# Designing an antibody against arsenate reductase

Our target is arsenate reductase from Bacteroidota: MITLLHNPACSKSSCAMDYSLQFPGLAIQTRWYVQDPLSKTELQELVQKLQLPAREIVRITEKDFIAQFGTETLDEETYLDILVQQPQFLQRPILIDGNTAFIGRPPELILDYLSAKAQA

We start from this antibody Fv, numbered sequentially along each chain: VH: QVQLLESGGKLVKPGGSLRLSCAASGFTIGENNMIWIRQAPGKGLEWISYIDAYVNLKIYADSLMGRFTISRDNAKNSLYLQMNSLRTEDTAVYYCARKYYNDDEDDDDDEVYYHWGQGTLVTVSS VL: DIVMTQSPLSLPVTPGEPASISCRSSQSLLLSNGKNYLEWYLQKPGQSPQLLIYLASNRASGVPDRFSGSGSGTDFTLKISRVEAEDAGVYYCMQTKLVKVTFGGGTKVEIK

A model of the two together, with the target as the first chain:
Amino acid sequence: MITLLHNPACSKSSCAMDYSLQFPGLAIQTRWYVQDPLSKTELQELVQKLQLPAREIVRITEKDFIAQFGTETLDEETYLDILVQQPQFLQRPILIDGNTAFIGRPPELILDYLSAKAQA
Amino acid sequence: QVQLLESGGKLVKPGGSLRLSCAASGFTIGENNMIWIRQAPGKGLEWISYIDAYVNLKIYADSLMGRFTISRDNAKNSLYLQMNSLRTEDTAVYYCARKYYNDDEDDDDDEVYYHWGQGTLVTVSS
Amino acid sequence: DIVMTQSPLSLPVTPGEPASISCRSSQSLLLSNGKNYLEWYLQKPGQSPQLLIYLASNRASGVPDRFSGSGSGTDFTLKISRVEAEDAGVYYCMQTKLVKVTFGGGTKVEIK
Repeated sequence: MITLLHNPACSKSSCAMDYSLQFPGLAIQTRWYVQDPLSKTELQELVQKLQLPAREIVRITEKDFIAQFGTETLDEETYLDILVQQPQFLQRPILIDGNTAFIGRPPELILDYLSAKAQA
Repeated sequence: QVQLLESGGKLVKPGGSLRLSCAASGFTIGENNMIWIRQAPGKGLEWISYIDAYVNLKIYADSLMGRFTISRDNAKNSLYLQMNSLRTEDTAVYYCARKYYNDDEDDDDDEVYYHWGQGTLVTVSS
Repeated sequence: DIVMTQSPLSLPVTPGEPASISCRSSQSLLLSNGKNYLEWYLQKPGQSPQLLIYLASNRASGVPDRFSGSGSGTDFTLKISRVEAEDAGVYYCMQTKLVKVTFGGGTKVEIK
């Protein structure tokens, strides 16, 4: 089971790619993380799978984020608490496959990963 | 500035083994999807193997019958192809290639392509 | 697997004349993001393939503007508006929709 953390309200062309249509033989679950937010436990597990600082899964350059929290580095727990309260700040898309995860930016990284899984 | 340099190609007897190396410069190999491609003398191009940037997902051409193993060493910034049970039809120039992506914050950027090395010749002959 | 069919196999050209090479794929290379995942290469004798065109129509850095790529879905064309002597070699199309990339059979462009 592959999980994609995604926000369907994104209007960019990269957000229009439908991976389930491109790879119908793969078990892909899309989680709309704004409508179905991740818990703090899920965010902690995500950070472990990504092996990245929590800051890297937050859209810290977004204008609304900067207006609320500024530009200085916050501690790890603060970023996770922000994402629990305001899930729209989660970096997207994110691919999760078992015990591993990565941020799909640019979107060709997700395309290539799914292509390789379909051919494996 | 970006360069891929394959090495290790030589004459090997059928049934032998050989490891090819692909040294990367100007970019970090562990952040890039990498492939091996070969070209038999006077023939077309054939994909051999792939390794992804992040989770070490590996795939191989069915024609290799499990004889080859792709790997990388991030500390040496190098990609490898371990070739076992070599056959005369494995005679080819072997290329490594890097899939380049623009990692701009704007996902609408249109730069996605492969960058190739110079190749290394493997000859399998009695 | 995506099969790539290239034509013609051999293309003799007079310098200064146009040339056109066709590539057809067994599956659409157009994904829902609006991009066609096809590349064109030139391989000169004794050299690795050199990228000319990526994403079907974008010229790679340093490639002269006499080279252009067009097409979408399953049908693609590389055009050289005025062939020069250094354009001789074997041209390949390559699909990059899948990580198992596949190539056309090649088109040998010869001057004369």

Every structure and every effect on binding we discuss is computed rather than measured.

## 1. L:N33→F

This swap in CDR-L1 is expected to help greatly, and we keep it. (H: and L: mark the antibody's heavy and light chains; bare numbers belong to the target.) The asparagine rests against M17, whereas the phenylalanine lies on helical C15, whose nonpolar side chain plausibly suits an aromatic ring. Elsewhere, L:K97 gains a hydrogen bond to Q22, H:N33 loses one to D112, and H:Y54 trades L109 for Y113.

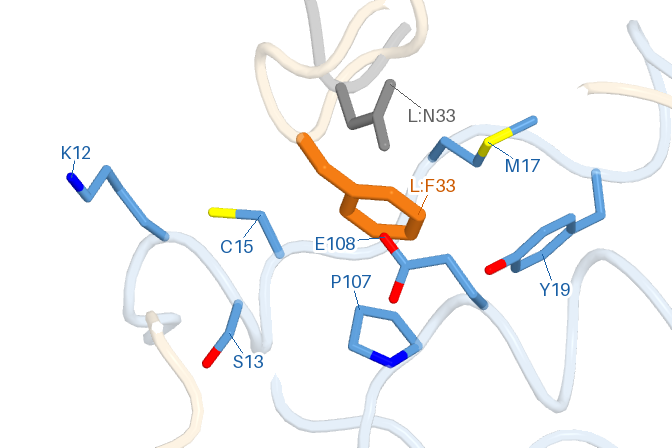
L:N33→F near C15, M17 and Y19, with the old side chain gray, the new one orange and the target blue. The close-ups each come from a single predicted structure, whose polar contacts are dashed; the description keeps to bonds found in a majority of the models.

## 2. L:L31→R and L:S32→Y

Together, these CDR-L1 swaps are expected to hurt badly. L:L31 had nestled against Q22 and L111, while L:S32 had no consistent partner. The variant cannot be placed reliably on the target. Arginine may be a poor substitute beside greasy L111, or tyrosine may be too bulky.

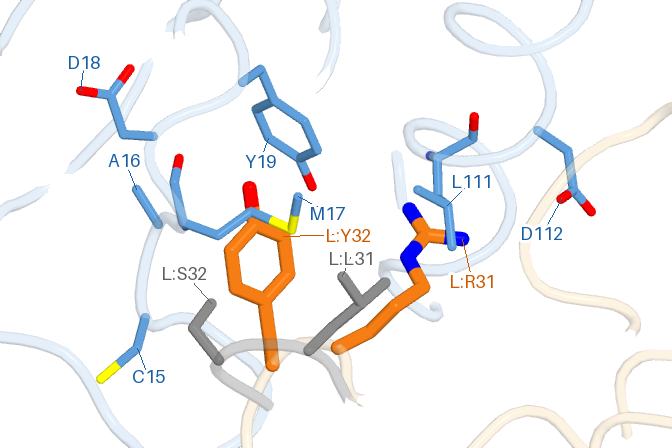
L:L31→R and L:S32→Y near D18, Y19 and L111, overlaid on the earlier design's pose.

## 3. L:S32→D and L:K97→V

We expect this pair to hurt severely. Again, no trustworthy arrangement of the complex emerges. Valine cannot reproduce the side-chain hydrogen bond from L:K97, in CDR-L3, to Q22, and aspartate brings negative charge near D18. Either could be responsible.

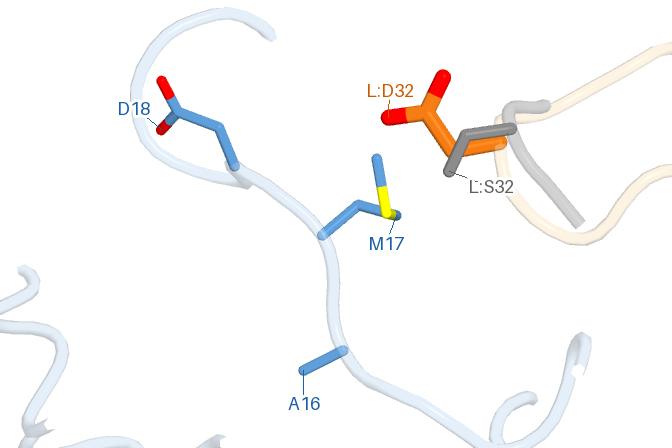
L:S32→D beside A16, M17 and D18.

## 4. H:I59→T, H:E105→D and H:V112→L

These swaps are expected to make little difference, so we leave them behind. In CDR-H2, position 59 goes from touching Q119 and A120 to touching A116 and Q119. In CDR-H3, the shorter acid loses what was only a glancing contact with R105, and leucine leans on E108 just as valine did.

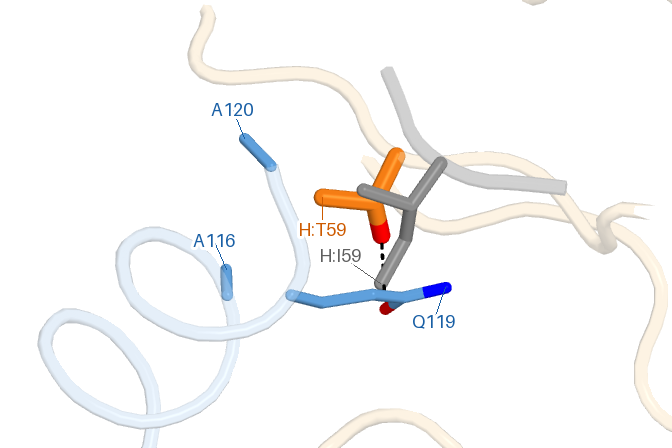
H:I59→T near A116, Q119 and A120.

## 5. L:L31→I and L:L98→I

Conservative as they look, these swaps are expected to hurt a great deal. L:I31 retains Q22 and L111 and adds Y19, but position 98, in CDR-L3, leaves F23 for S115, and the antibody shifts on the target. Isoleucine branches closer to the backbone than leucine, so shape may matter here as much as greasiness.

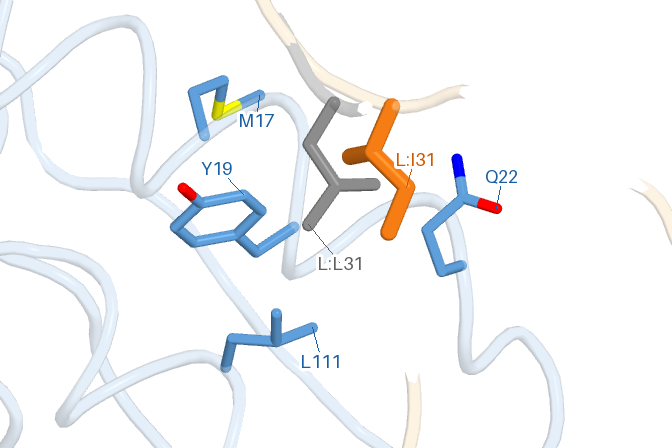
L:L31→I among Y19, Q22 and L111.

## 6. H:N33→K, H:Y54→R and H:K99→T

The expectation is that this trio hurts heavily. We have no dependable model of the new complex, but we know what is removed: the salt bridge from H:K99 in CDR-H3 to D112, and the ring of H:Y54 in CDR-H2 against F102 and Y113. H:N33, in CDR-H1, only grazed D112. The new lysine and arginine apparently cannot compensate.

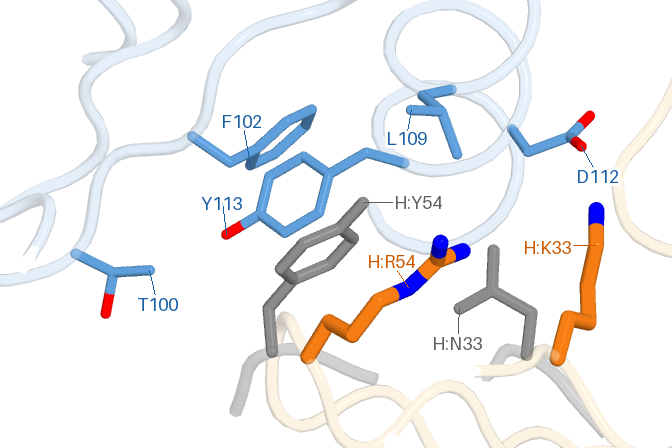
H:Y54→R and H:N33→K near F102, D112 and Y113, superimposed on the earlier design's pose.

## 7. H:D52→L and H:L57→E

This CDR-H2 pair is expected to hurt. H:D52 had scarcely reached Y113, and leucine now sits against both it and D112. H:E57 forms a salt bridge with K117, but gives up the old leucine's packing against A116 and K117. An exposed charge pair may not repay that loss, though we cannot separate the swaps here.

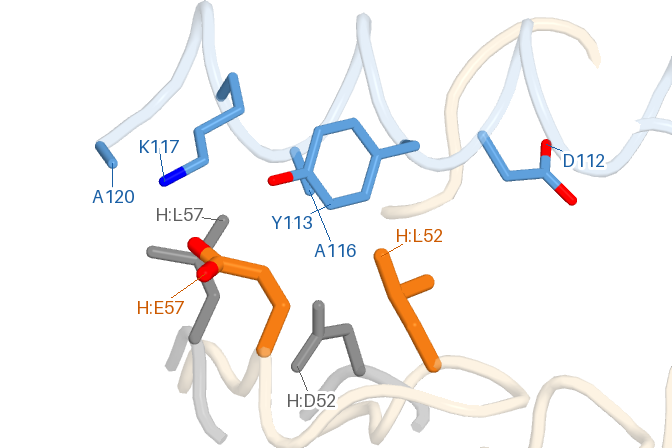
H:D52→L and H:L57→E near D112, Y113, A116 and K117.

## 8. H:E105→D

On its own, this swap is expected to neither help nor hurt, and we do not keep it. Both acids merely brush R105, so shortening the side chain probably leaves little to gain or lose.

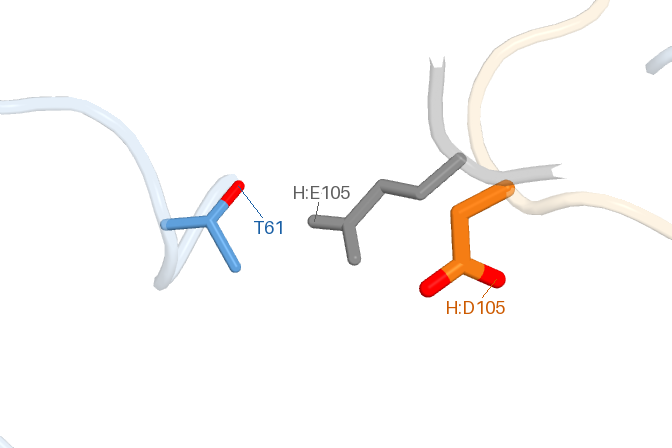
H:E105→D with the target's T61.

## 9. L:V99→K

Here a single CDR-L3 swap is expected to hurt sharply. The valine fits against D112, S115 and A116, with its backbone hydrogen-bonded to S115. With lysine, the antibody's placement becomes uncertain. Acidic D112 is nearby, but a long, charged side chain probably cannot be accommodated so close to the helix.

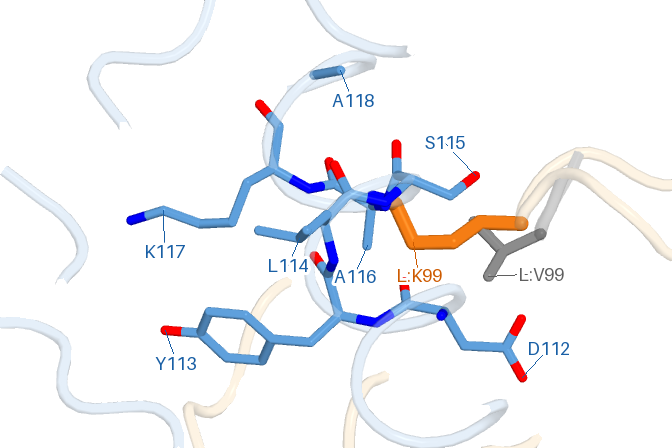
L:V99→K near D112, S115 and A116, laid over the earlier design's pose.

## 10. H:E105→L and L:F33→R

We expect these two to hurt. H:L105 lies against R105, which the glutamate hardly reached. L:R33 abandons C15 for P107 and a salt bridge with E108, while L:K35 loses its own bridge to that residue. The arginine may simply replace an existing charge pair at the cost of the ring's packing.

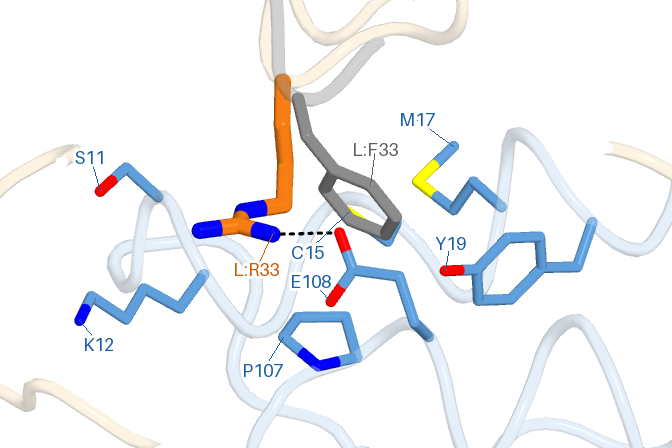
L:F33→R near C15, P107 and E108.

## 11. H:N32→H, H:D52→L and H:V112→L

This combination is expected to help, and becomes the best design so far. Position 32, in CDR-H1, has no stable target contact before or after, and position 112 stays on E108. H:L52 now covers Y113 and A116, with H:V55 and H:L57 joining it on Y113 as H:Y54 withdraws. H:N33 regains its hydrogen bond to D112.

A nonpolar cluster around Y113 is a plausible explanation, though no swap is isolated. H:D52→L also appears in variant 7, which casts suspicion on the glutamate there.

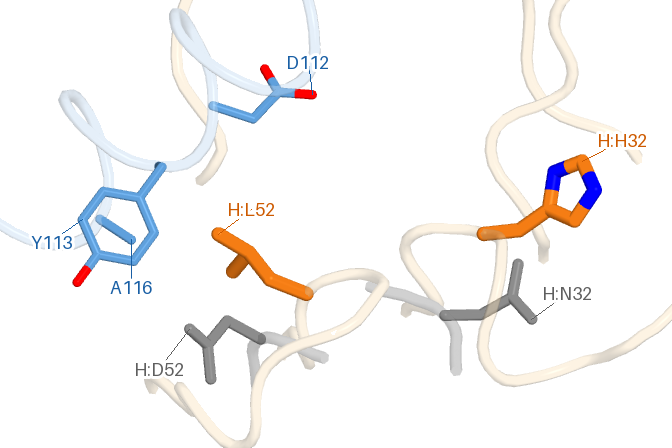
H:D52→L and H:N32→H with D112, Y113 and A116.

## 12. H:E105→D

In this new background, the swap is expected to leave binding about the same, and is set aside. Glutamate now makes a salt bridge with R105, and aspartate preserves it. Either length seems adequate.

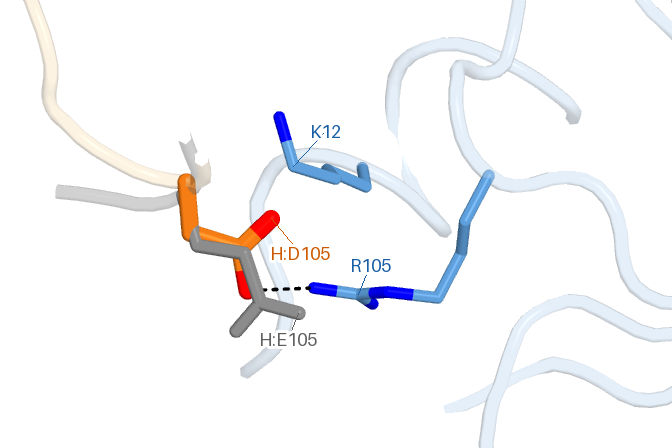
H:E105→D beside K12 and R105.

## 13. H:I59→T and H:E105→D

Made together, these swaps are expected to help, and both carry forward. H:D105 keeps the bridge to R105 and adds a backbone hydrogen bond to K12. Threonine gives up the isoleucine's contacts with A116 and Q119, and H:Y50 replaces H:L52 against A116.

Since the aspartate alone changes little, the threonine seems to matter, perhaps only in combination. Its own contacts do not explain why, and the same pair brings no gain in the setting of variant 4.

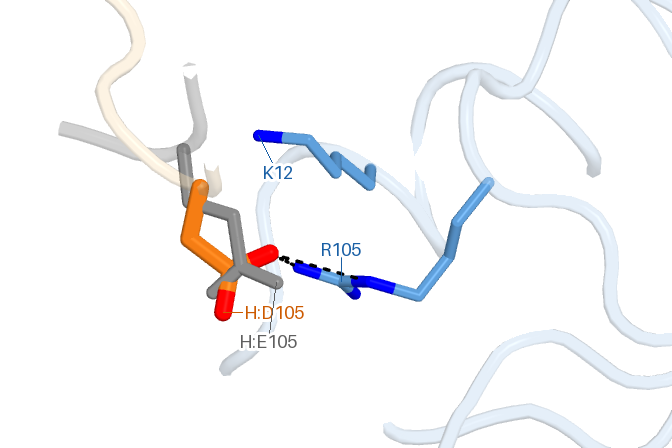
H:E105→D with the target's K12 and R105.

## 14. L:K97→M and L:L98→Y

These CDR-L3 swaps are expected to hurt substantially. Methionine skims L111 and D112 as lysine did, but loses a faint contact with Q22. Tyrosine stays on F23 and extends to S115, while neighboring L:V99 loses its packing and backbone hydrogen bond there. The larger ring may be crowding the valine away.

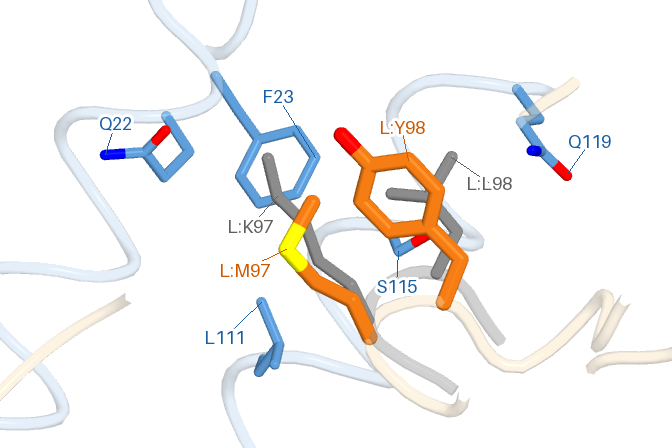
L:K97→M and L:L98→Y near Q22, F23, L111 and S115.

## 15. H:L112→N, L:F33→S and L:V99→T

Expect this set to hurt markedly. H:N112 hydrogen-bonds to E108 and L:T99 to D112, each in place of packing, and position 99 loses its backbone bond to S115. L:S33 only just reaches C15, where phenylalanine covered both it and S11. The antibody moves, and the new polar contacts apparently fail to make up for the lost fit.

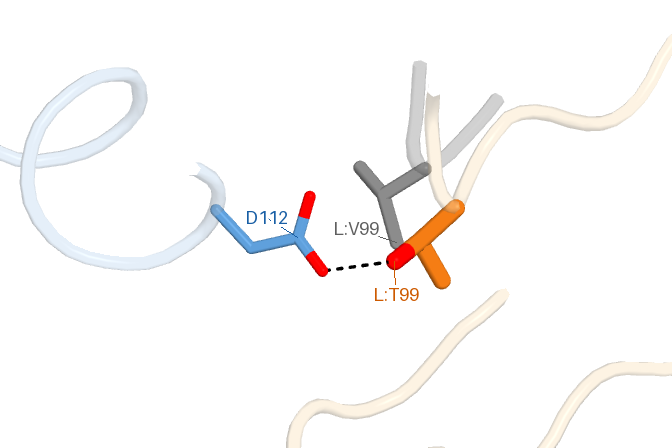
L:V99→T beside D112, with the old antibody overlaid on the new pose.

## What the target asks of a binder

The best design overall is variant 13, carrying L:N33→F, H:N32→H, H:D52→L, H:I59→T, H:E105→D and H:V112→L. Its interface is confidently modelled, and it is predicted to bind far better than the start.

Its sequence is: VH: QVQLLESGGKLVKPGGSLRLSCAASGFTIGEHNMIWIRQAPGKGLEWISYILAYVNLKTYADSLMGRFTISRDNAKNSLYLQMNSLRTEDTAVYYCARKYYNDDDDDDDDELYYHWGQGTLVTVSS VL: DIVMTQSPLSLPVTPGEPASISCRSSQSLLLSFGKNYLEWYLQKPGQSPQLLIYLASNRASGVPDRFSGSGSGTDFTLKISRVEAEDAGVYYCMQTKLVKVTFGGGTKVEIK

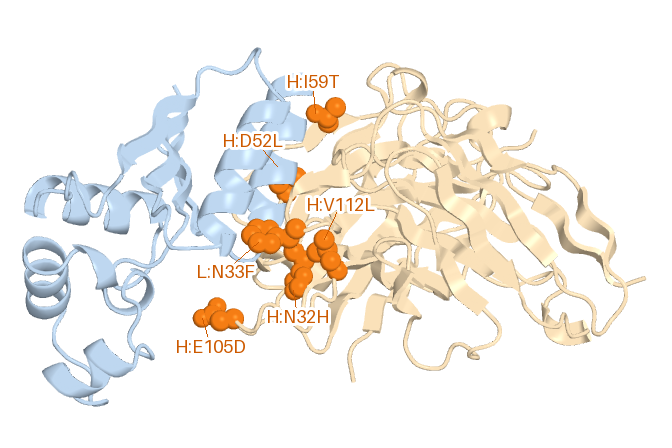
The whole final complex, with the target pale blue, the antibody pale orange and side chains that differ from the start as orange spheres.

The predictions favor close nonpolar packing against the target's helices. Single swaps give the clearest lessons: an aromatic ring at L:33 against C15, and compact valine rather than lysine at L:99, whose backbone bonds to S115. Combined swaps suggest, less firmly, keeping leucines at L:31 against L111, at L:98 against F23, and at H:52 and H:57 around Y113.

Around this packing, the favored design matches the target's charges: H:K99 with D112, L:K35 with E108, and either acid at H:105 with R105.

The predictions argue against reshaping L:31 and L:98 and against trading snug packing for polar or charged groups. In these variants, a new salt bridge or hydrogen bond is no guarantee of better predicted binding.